# Nanobody Substitutions Against a YdhG-like Domain

The target is a bacterial YdhG-like domain-containing protein.

Target sequence: MKYDITTVEDYLAALPASRRESMNRLRSIFLANLPEGLVETFRYGMISYEIPHEIYPAGYNVNPKIGVPFLSLASQKNFIGVYYVGLMVKPDVLKWFEDSYAKVVPTKIDRGKSCIRLKKQADIPYDLIKELCGKLSIEDYLVIYEKWKITKKNNK

Starting nanobody, the binder, numbered sequentially from its first residue: QVQLQESGGGLVQAGGSLRLSCAASGIDISGDFLAWYRQTPGKQRERIAIITSRGLKMYVDSVKGRFTISRDDAKNTMYLQMNSLIPEDTAVYYCNLIRIRRGEASQFWGRGTQVTVSS

Predicted structure:
Amino acid sequence: MKYDITTVEDYLAALPASRRESMNRLRSIFLANLPEGLVETFRYGMISYEIPHEIYPAGYNVNPKIGVPFLSLASQKNFIGVYYVGLMVKPDVLKWFEDSYAKVVPTKIDRGKSCIRLKKQADIPYDLIKELCGKLSIEDYLVIYEKWKITKKNNK
Amino acid sequence: QVQLQESGGGLVQAGGSLRLSCAASGIDISGDFLAWYRQTPGKQRERIAIITSRGLKMYVDSVKGRFTISRDDAKNTMYLQMNSLIPEDTAVYYCNLIRIRRGEASQFWGRGTQVTVSS
């Protein structure tokens, strides 16, 4: 997985059989339901959905050579990780997701600032994750992103 | 067969205005991202403006405040209003359609229209 893997397809094919079904199903959900304007690539060991330079030429402020990250998906050692900017920038989406998660998954949500850790594959709330995909457009995120960049530059 | 046709270019005095149009055929521009590029001889094309499918507009600093991109999806056409033109704006202007479906980007280009700004 980590050595010569450069494509999403090779990454998925290299996964353990126990992870392949869930990862392919999540990928299919994201390809069908994430907002228009995102390109799929493989980056930093993850399936990455990014706003490309064709849309936003300045690129990612941390590394301008790459597109602006929006959502990433990875099979980690102990969990499947979903890393989504909406959890970080939209408190109402985060609260809605946590409340909805508690209604459909019997175990407590395991999350960080912008990530969801899916430890038990049988518990993955695919329908809820599909709904999450519609909670933030790339336009909404770019407005927030531009304001953040301008405020940081002007204040420092 | 997708075709993008620019019009509205020409010769204009510094300080003047031009309005470029890009009419699309063989494709419905609704839902796509639209951009204007320009190119001077010997240089790479420069993206100067983009309008998203939902109407958000973004510009490079050199044209911000002087140029306005717009779209009329019902007429399958986008526009570039160019005000306060300077000789450095002299270039071939290209319209560009960016279609992203299922995580893959494709682009369509017009043939270009010459804009010449005399001092």

Every structure and every outcome described here is computed by a model, not measured in an experiment.

## 1. p.Glu104Ile

Benchmarked against the running best, here the starting nanobody, the p.Glu104Ile variant is predicted to rank higher for binding. It becomes the running best.

Binder residue 104 lies in CDR3, the third binding loop. Glu104 has no steady contact with the target, and neither does Ile104. The substitution replaces a negative charge with a hydrophobic side chain. Since the target surface nearby carries acidic residues such as Glu36 and Glu40, less charge repulsion may contribute, but the contacts themselves do not explain the gain.

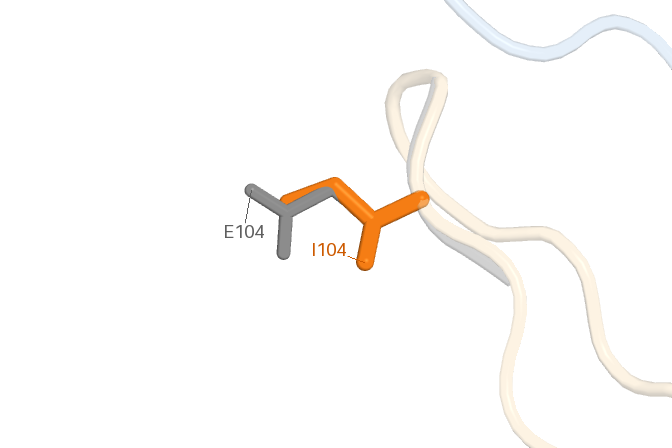
The p.Glu104Ile substitution, with the old side chain in gray and the new one in orange; the target's residues would be blue, but none is close enough to be drawn. Only one of the repeated predictions is pictured each time, with dashes for its possible hydrogen bonds; the text counts only contacts that most of the models share.

## 2. p.Met58Ile

Basically, p.Met58Ile pushes predicted binding downward. The running best stays as it was.

Binder residue 58 sits in CDR2, the second binding loop. Met58 lies against the target's Tyr56, an aromatic residue in a loop. Ile58 makes no steady contact with the target at all. Both side chains are hydrophobic, so the likely difference is reach: isoleucine is shorter than methionine and appears to fall short of the tyrosine.

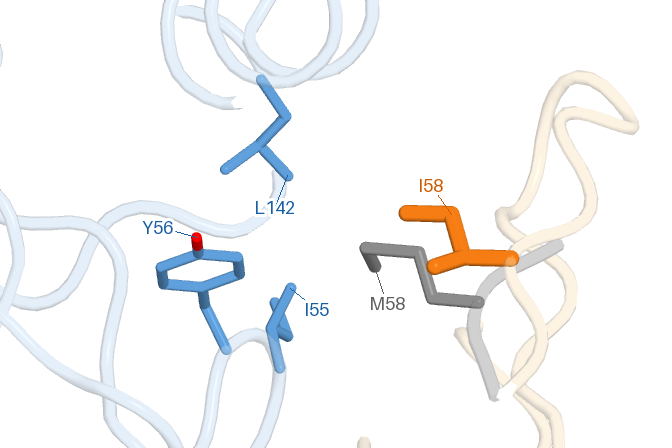
The p.Met58Ile substitution, shown with target residues Ile55, Tyr56 and Leu142.

## 3. p.Phe33Ala

The interaction made by the p.Phe33Ala variant is predicted to gain strength over the running best. The substitution is carried forward, alongside Ile104.

Binder residue 33 belongs to CDR1, the first binding loop. Phe33 is in contact with the target's Glu36, Gly37, Ile55 and Ile138, whereas Ala33 makes only marginal contact with Ile55. Elsewhere, the binder's Leu56 gains a contact with the target's Leu142, and the binder's Arg54 loses its hydrogen bond to the target's Ser137.

On a simple tally, this variant should suffer. One possible inference is that the bulky aromatic ring was a poor fit and that removing it lets neighboring residues settle better, but the contacts do not prove it.

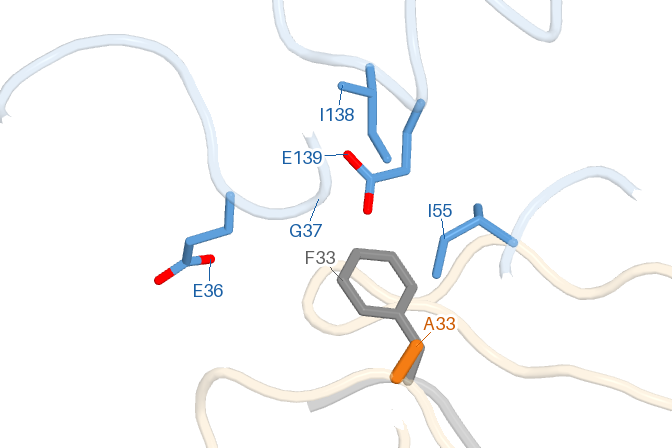
The p.Phe33Ala substitution, shown with target residues Glu36, Gly37, Ile55, Ile138 and Glu139.

## 4. p.Lys57Ala

Benchmarked against the running best, the p.Lys57Ala variant is predicted to rank about equally for binding. It is not carried forward.

Binder residue 57 is in CDR2. Neither Lys57 nor Ala57 has a steady contact with the target, so removing the long, positively charged side chain costs no direct interaction. The binder's Arg102, in CDR3, gains a contact with the target's Leu31, with no clear effect on the prediction.

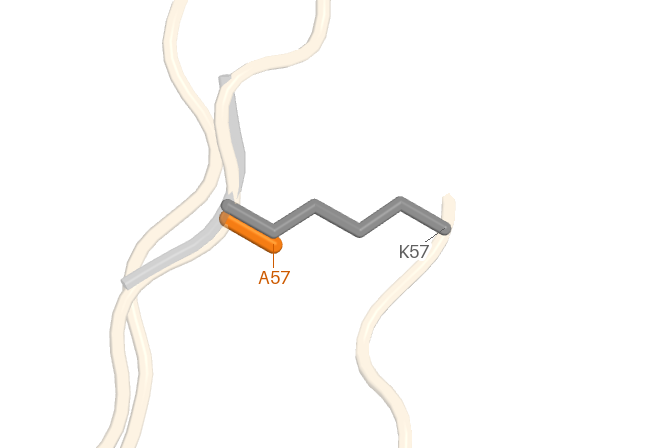
The p.Lys57Ala substitution, with no target residue close enough to be drawn.

## 5. p.Thr52Tyr

Basically, p.Thr52Tyr pushes predicted binding downward. The running best is unchanged.

Binder residue 52, in CDR2, faces the target's helical Glu139. The small, polar Thr52 both touches Glu139 and forms a hydrogen bond with it. Tyr52 reaches more of the target, touching Ile55, Glu139 and Leu142, and its side chain forms a hydrogen bond to the backbone of Ile55. Nearby, the backbones of the binder's Gly55 and Leu56 form hydrogen bonds to Glu139, and Leu56 also touches the target's Val143.

The variant therefore gains contacts and still scores as weaker. What it gives up is the hydrogen bond from residue 52 to Glu139; the larger side chain may also fit less comfortably.

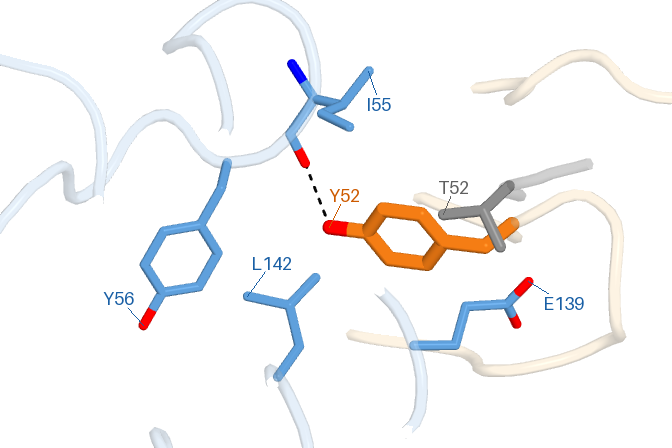
The p.Thr52Tyr substitution, shown with target residues Ile55, Tyr56, Glu139 and Leu142.

## 6. p.Thr52Arg

The interaction made by the p.Thr52Arg variant is predicted to lose a great deal of strength against the running best. Thr52 stays.

The starting point is again Thr52 and its hydrogen bond to the target's Glu139. On charge alone, a positive arginine beside a negative glutamate looks attractive. The model, however, does not settle on a reliable placement for this variant, so no contacts can be assigned to Arg52. Arginine is much larger than threonine, and its bulk may be what this spot does not accommodate.

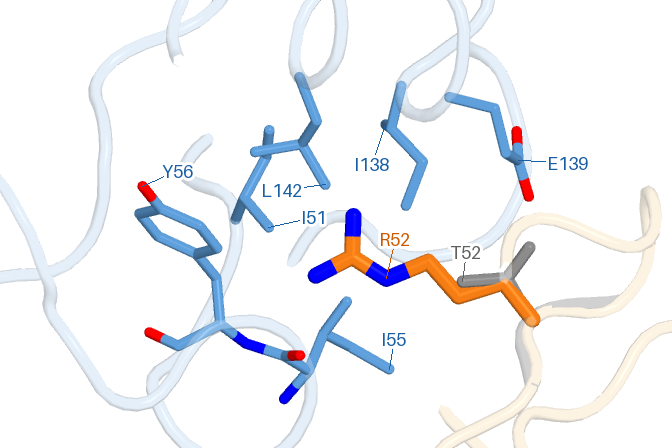
The p.Thr52Arg substitution, laid onto the earlier design's pose and shown with target residues Ile51, Ile55, Tyr56, Ile138, Glu139 and Leu142.

## 7. p.Ile50Leu

Benchmarked against the running best, the p.Ile50Leu variant is predicted to rank lower for binding. It is set aside.

Binder residue 50, in CDR2, rests against the target's Ile55, one hydrophobic side chain on another. Leu50 keeps that contact, but the binder's Met58 loses its contact with the target's Tyr56. Leucine and isoleucine have the same number of atoms and similar hydrophobicity, so the difference in side-chain shape is the likelier cause.

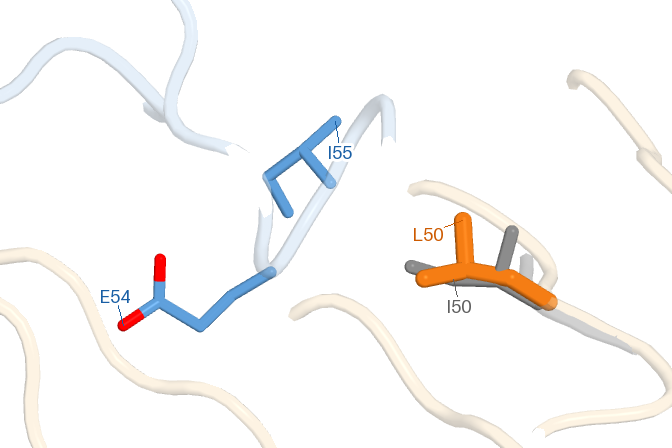
The p.Ile50Leu substitution, shown with target residues Glu54 and Ile55.

## 8. p.Ile100Leu

Basically, p.Ile100Leu pushes predicted binding far downward. Ile100 is retained.

Binder residue 100 is in CDR3. Ile100 touches the target's Gly37, Val39, Pro52 and Ile55, a largely hydrophobic patch. With Leu100 the model finds no trustworthy arrangement of the two proteins, so there are no new contacts to compare. Because hydrophobicity barely changes, the result suggests that this spot is sensitive to side-chain shape.

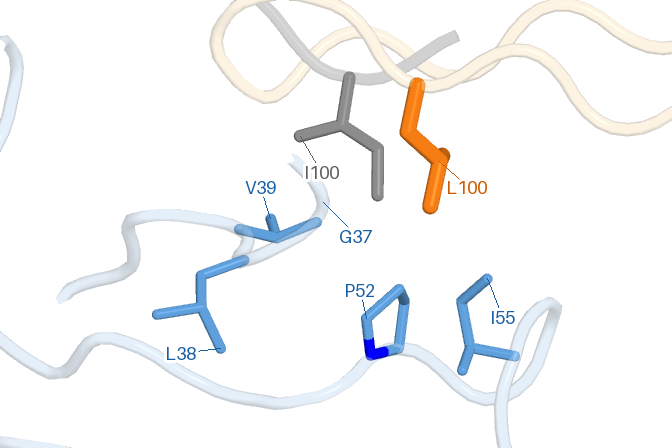
The p.Ile100Leu substitution, shown with target residues Gly37, Leu38, Val39, Pro52 and Ile55.

## 9. p.Ile100His

The interaction made by the p.Ile100His variant is predicted to lose much of its strength against the running best. Ile100 is retained again.

Here the modelled binder sits differently on the target. Ile100's contacts with Gly37, Val39, Pro52 and Ile55 are gone, and His100 instead touches the target's His53. Histidine is polar where isoleucine is hydrophobic, which probably suits the original patch poorly.

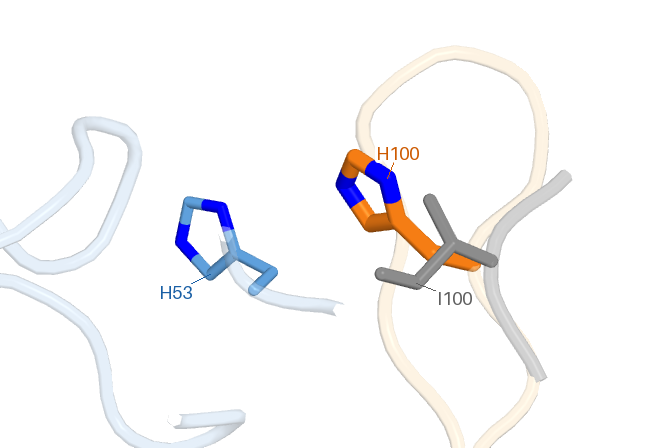
The p.Ile100His substitution, with the old binder laid onto the new pose and target residue His53 shown.

## 10. p.Ala105Leu

Benchmarked against the running best, the p.Ala105Leu variant is predicted to rank higher for binding. It becomes the running best, joining Ile104 and Ala33.

Binder residue 105 is in CDR3. The small Ala105 only grazes the target's Val39 and Glu54. Leu105 makes firm contact with both and adds Pro52. The binder's Ala33 also now rests properly against the target's Ile55. A larger hydrophobic side chain plausibly covers more of the nonpolar surface offered by Val39 and Pro52.

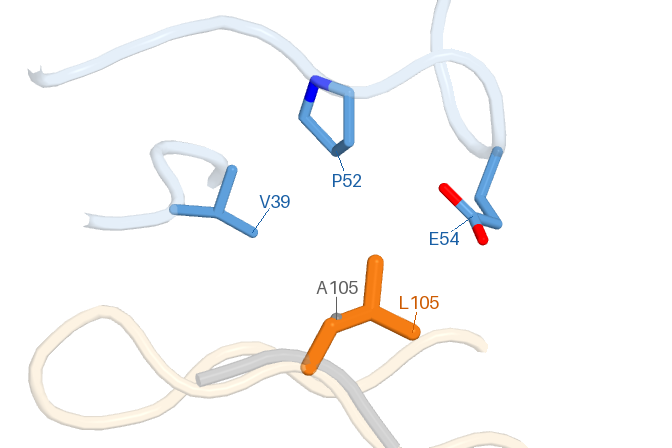
The p.Ala105Leu substitution, shown with target residues Val39, Pro52 and Glu54.

## 11. p.Leu105Lys

Basically, p.Leu105Lys pushes predicted binding downward. Leu105 stays.

Lys105 keeps all of Leu105's contacts, with the target's Val39, Pro52 and Glu54, and adds a salt bridge with Glu54. The contact list alone would suggest an improvement. A plausible inference is that placing a charged side chain against Val39 and Pro52 costs more than the salt bridge returns.

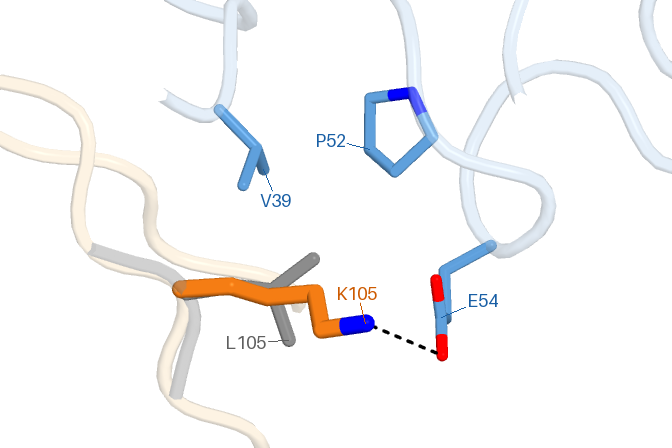
The p.Leu105Lys substitution, shown with target residues Val39, Pro52 and Glu54.

## 12. p.Leu105Val

The interaction made by the p.Leu105Val variant is predicted to lose strength by a wide margin against the running best. Leu105 stays.

Val105 still touches the target's Glu54 but no longer reaches Val39 or Pro52. The binder's Ile100 gains a contact with the target's Ile55, while Ala33 loses its own contact with that residue. Valine is hydrophobic but shorter than leucine, which fits the lost contacts, though perhaps not the full size of the drop.

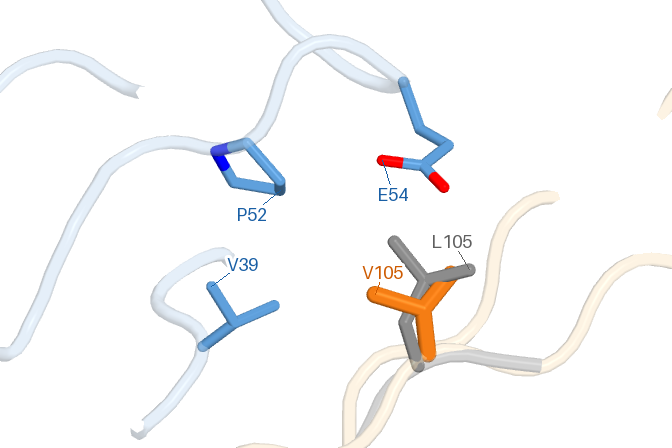
The p.Leu105Val substitution, shown with target residues Val39, Pro52 and Glu54.

## 13. p.Ile50Phe

Benchmarked against the running best, the p.Ile50Phe variant is predicted to rank far lower for binding. Ile50 is kept.

Phe50 still lies against the target's Ile55, just as Ile50 does, but the binder's Ala33 loses its contact with the same residue. The aromatic ring is larger than isoleucine's side chain, and it may crowd its surroundings.

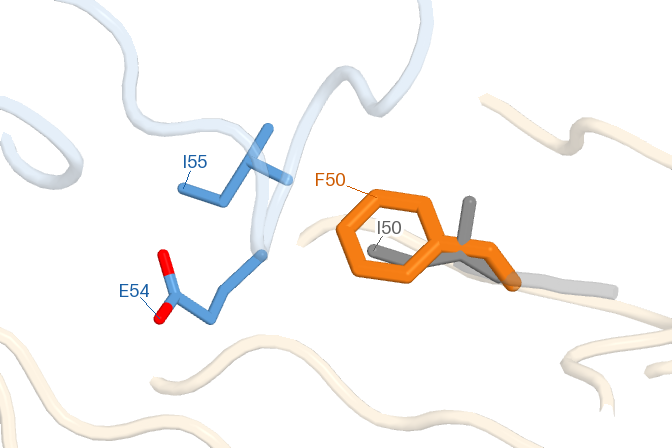
The p.Ile50Phe substitution, shown with target residues Glu54 and Ile55.

## 14. p.Ile50Val

Basically, p.Ile50Val pushes predicted binding almost nowhere. The running best keeps Ile50.

Val50 maintains the contact with the target's Ile55, and no other contact changes. Valine is slightly smaller than isoleucine but similarly branched and hydrophobic, so the two seem interchangeable here.

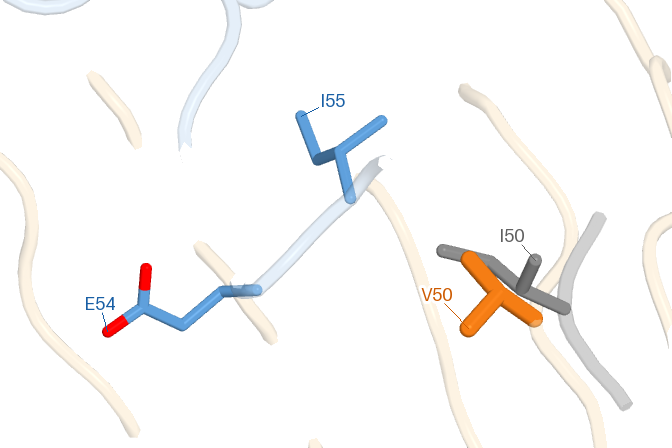
The p.Ile50Val substitution, shown with target residues Glu54 and Ile55.

## 15. p.Gly103Asn

The interaction made by the p.Gly103Asn variant is predicted to lose strength heavily against the running best. Gly103 stays.

Binder residue 103, in CDR3, pairs with the target's strand residue Glu40 through a backbone-to-backbone hydrogen bond. Asn103 touches Glu40 but loses that bond. Two further contacts vanish: the binder's Ala33 with the target's Ile55, and the binder's Ser53 hydrogen bond to the target's Glu36. Glycine has no side chain, so asparagine's added bulk may disturb the close backbone approach.

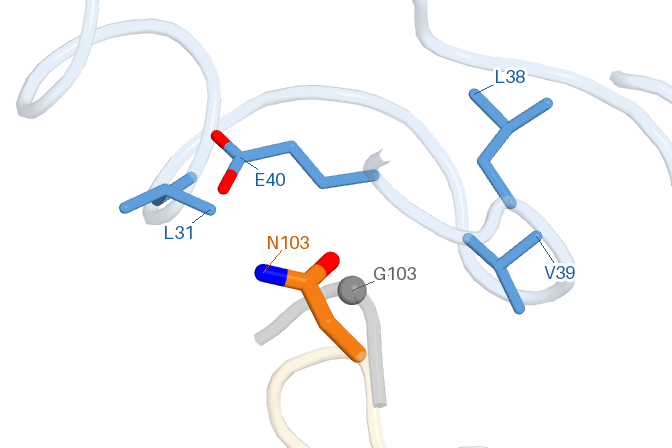
The p.Gly103Asn substitution, shown with target residues Leu31, Leu38, Val39 and Glu40.

## The Overall Best Design

The overall best is p.Phe33Ala/p.Glu104Ile/p.Ala105Leu, predicted to bind far more strongly than the starting nanobody, with a confidently modelled interface.

Best design: QVQLQESGGGLVQAGGSLRLSCAASGIDISGDALAWYRQTPGKQRERIAIITSRGLKMYVDSVKGRFTISRDDAKNTMYLQMNSLIPEDTAVYYCNLIRIRRGILSQFWGRGTQVTVSS

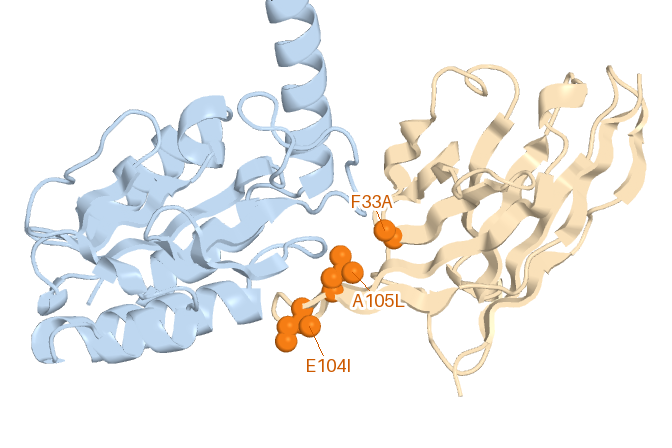
The whole complex, with the target in pale blue, the binder in pale orange, and the side chains that differ from the start as orange spheres.

## What This Target Wants From a Binder

The predictions favor a hydrophobic core ringed by a few polar contacts. At binder position 100, they favor isoleucine against the target's Gly37, Leu38, Val39 and Pro52; neither leucine nor histidine substitutes for it. At position 105, leucine is favored over alanine, lysine and valine. Size alone cannot explain that order, since valine is larger than alanine yet falls further below leucine.

At position 50, a branched side chain, isoleucine or valine, suits the target's Ile55, while leucine and especially phenylalanine do not. Position 58 favors methionine, long enough to reach Tyr56. Position 33 favors small alanine over phenylalanine, for reasons the contacts leave open.

Among the polar positions, threonine at 52 is favored for its hydrogen bond to Glu139, and both larger replacements fare worse. Glycine at 103 preserves the backbone pairing with Glu40. Arg47, which bonds to the backbone of His53 and Glu54, and Arg54, whose backbone bonds to Glu139, also contribute contacts, but no substitution tests them.

Away from direct contact, isoleucine is favored over glutamate at 104, while position 57 tolerates alanine. The predictions advise against bulk at 50, 52 and 103, against polar or charged side chains at 100 and 105, and against judging a variant by its number of contacts alone: Tyr52 and Lys105 both add interactions and are still predicted to bind less well.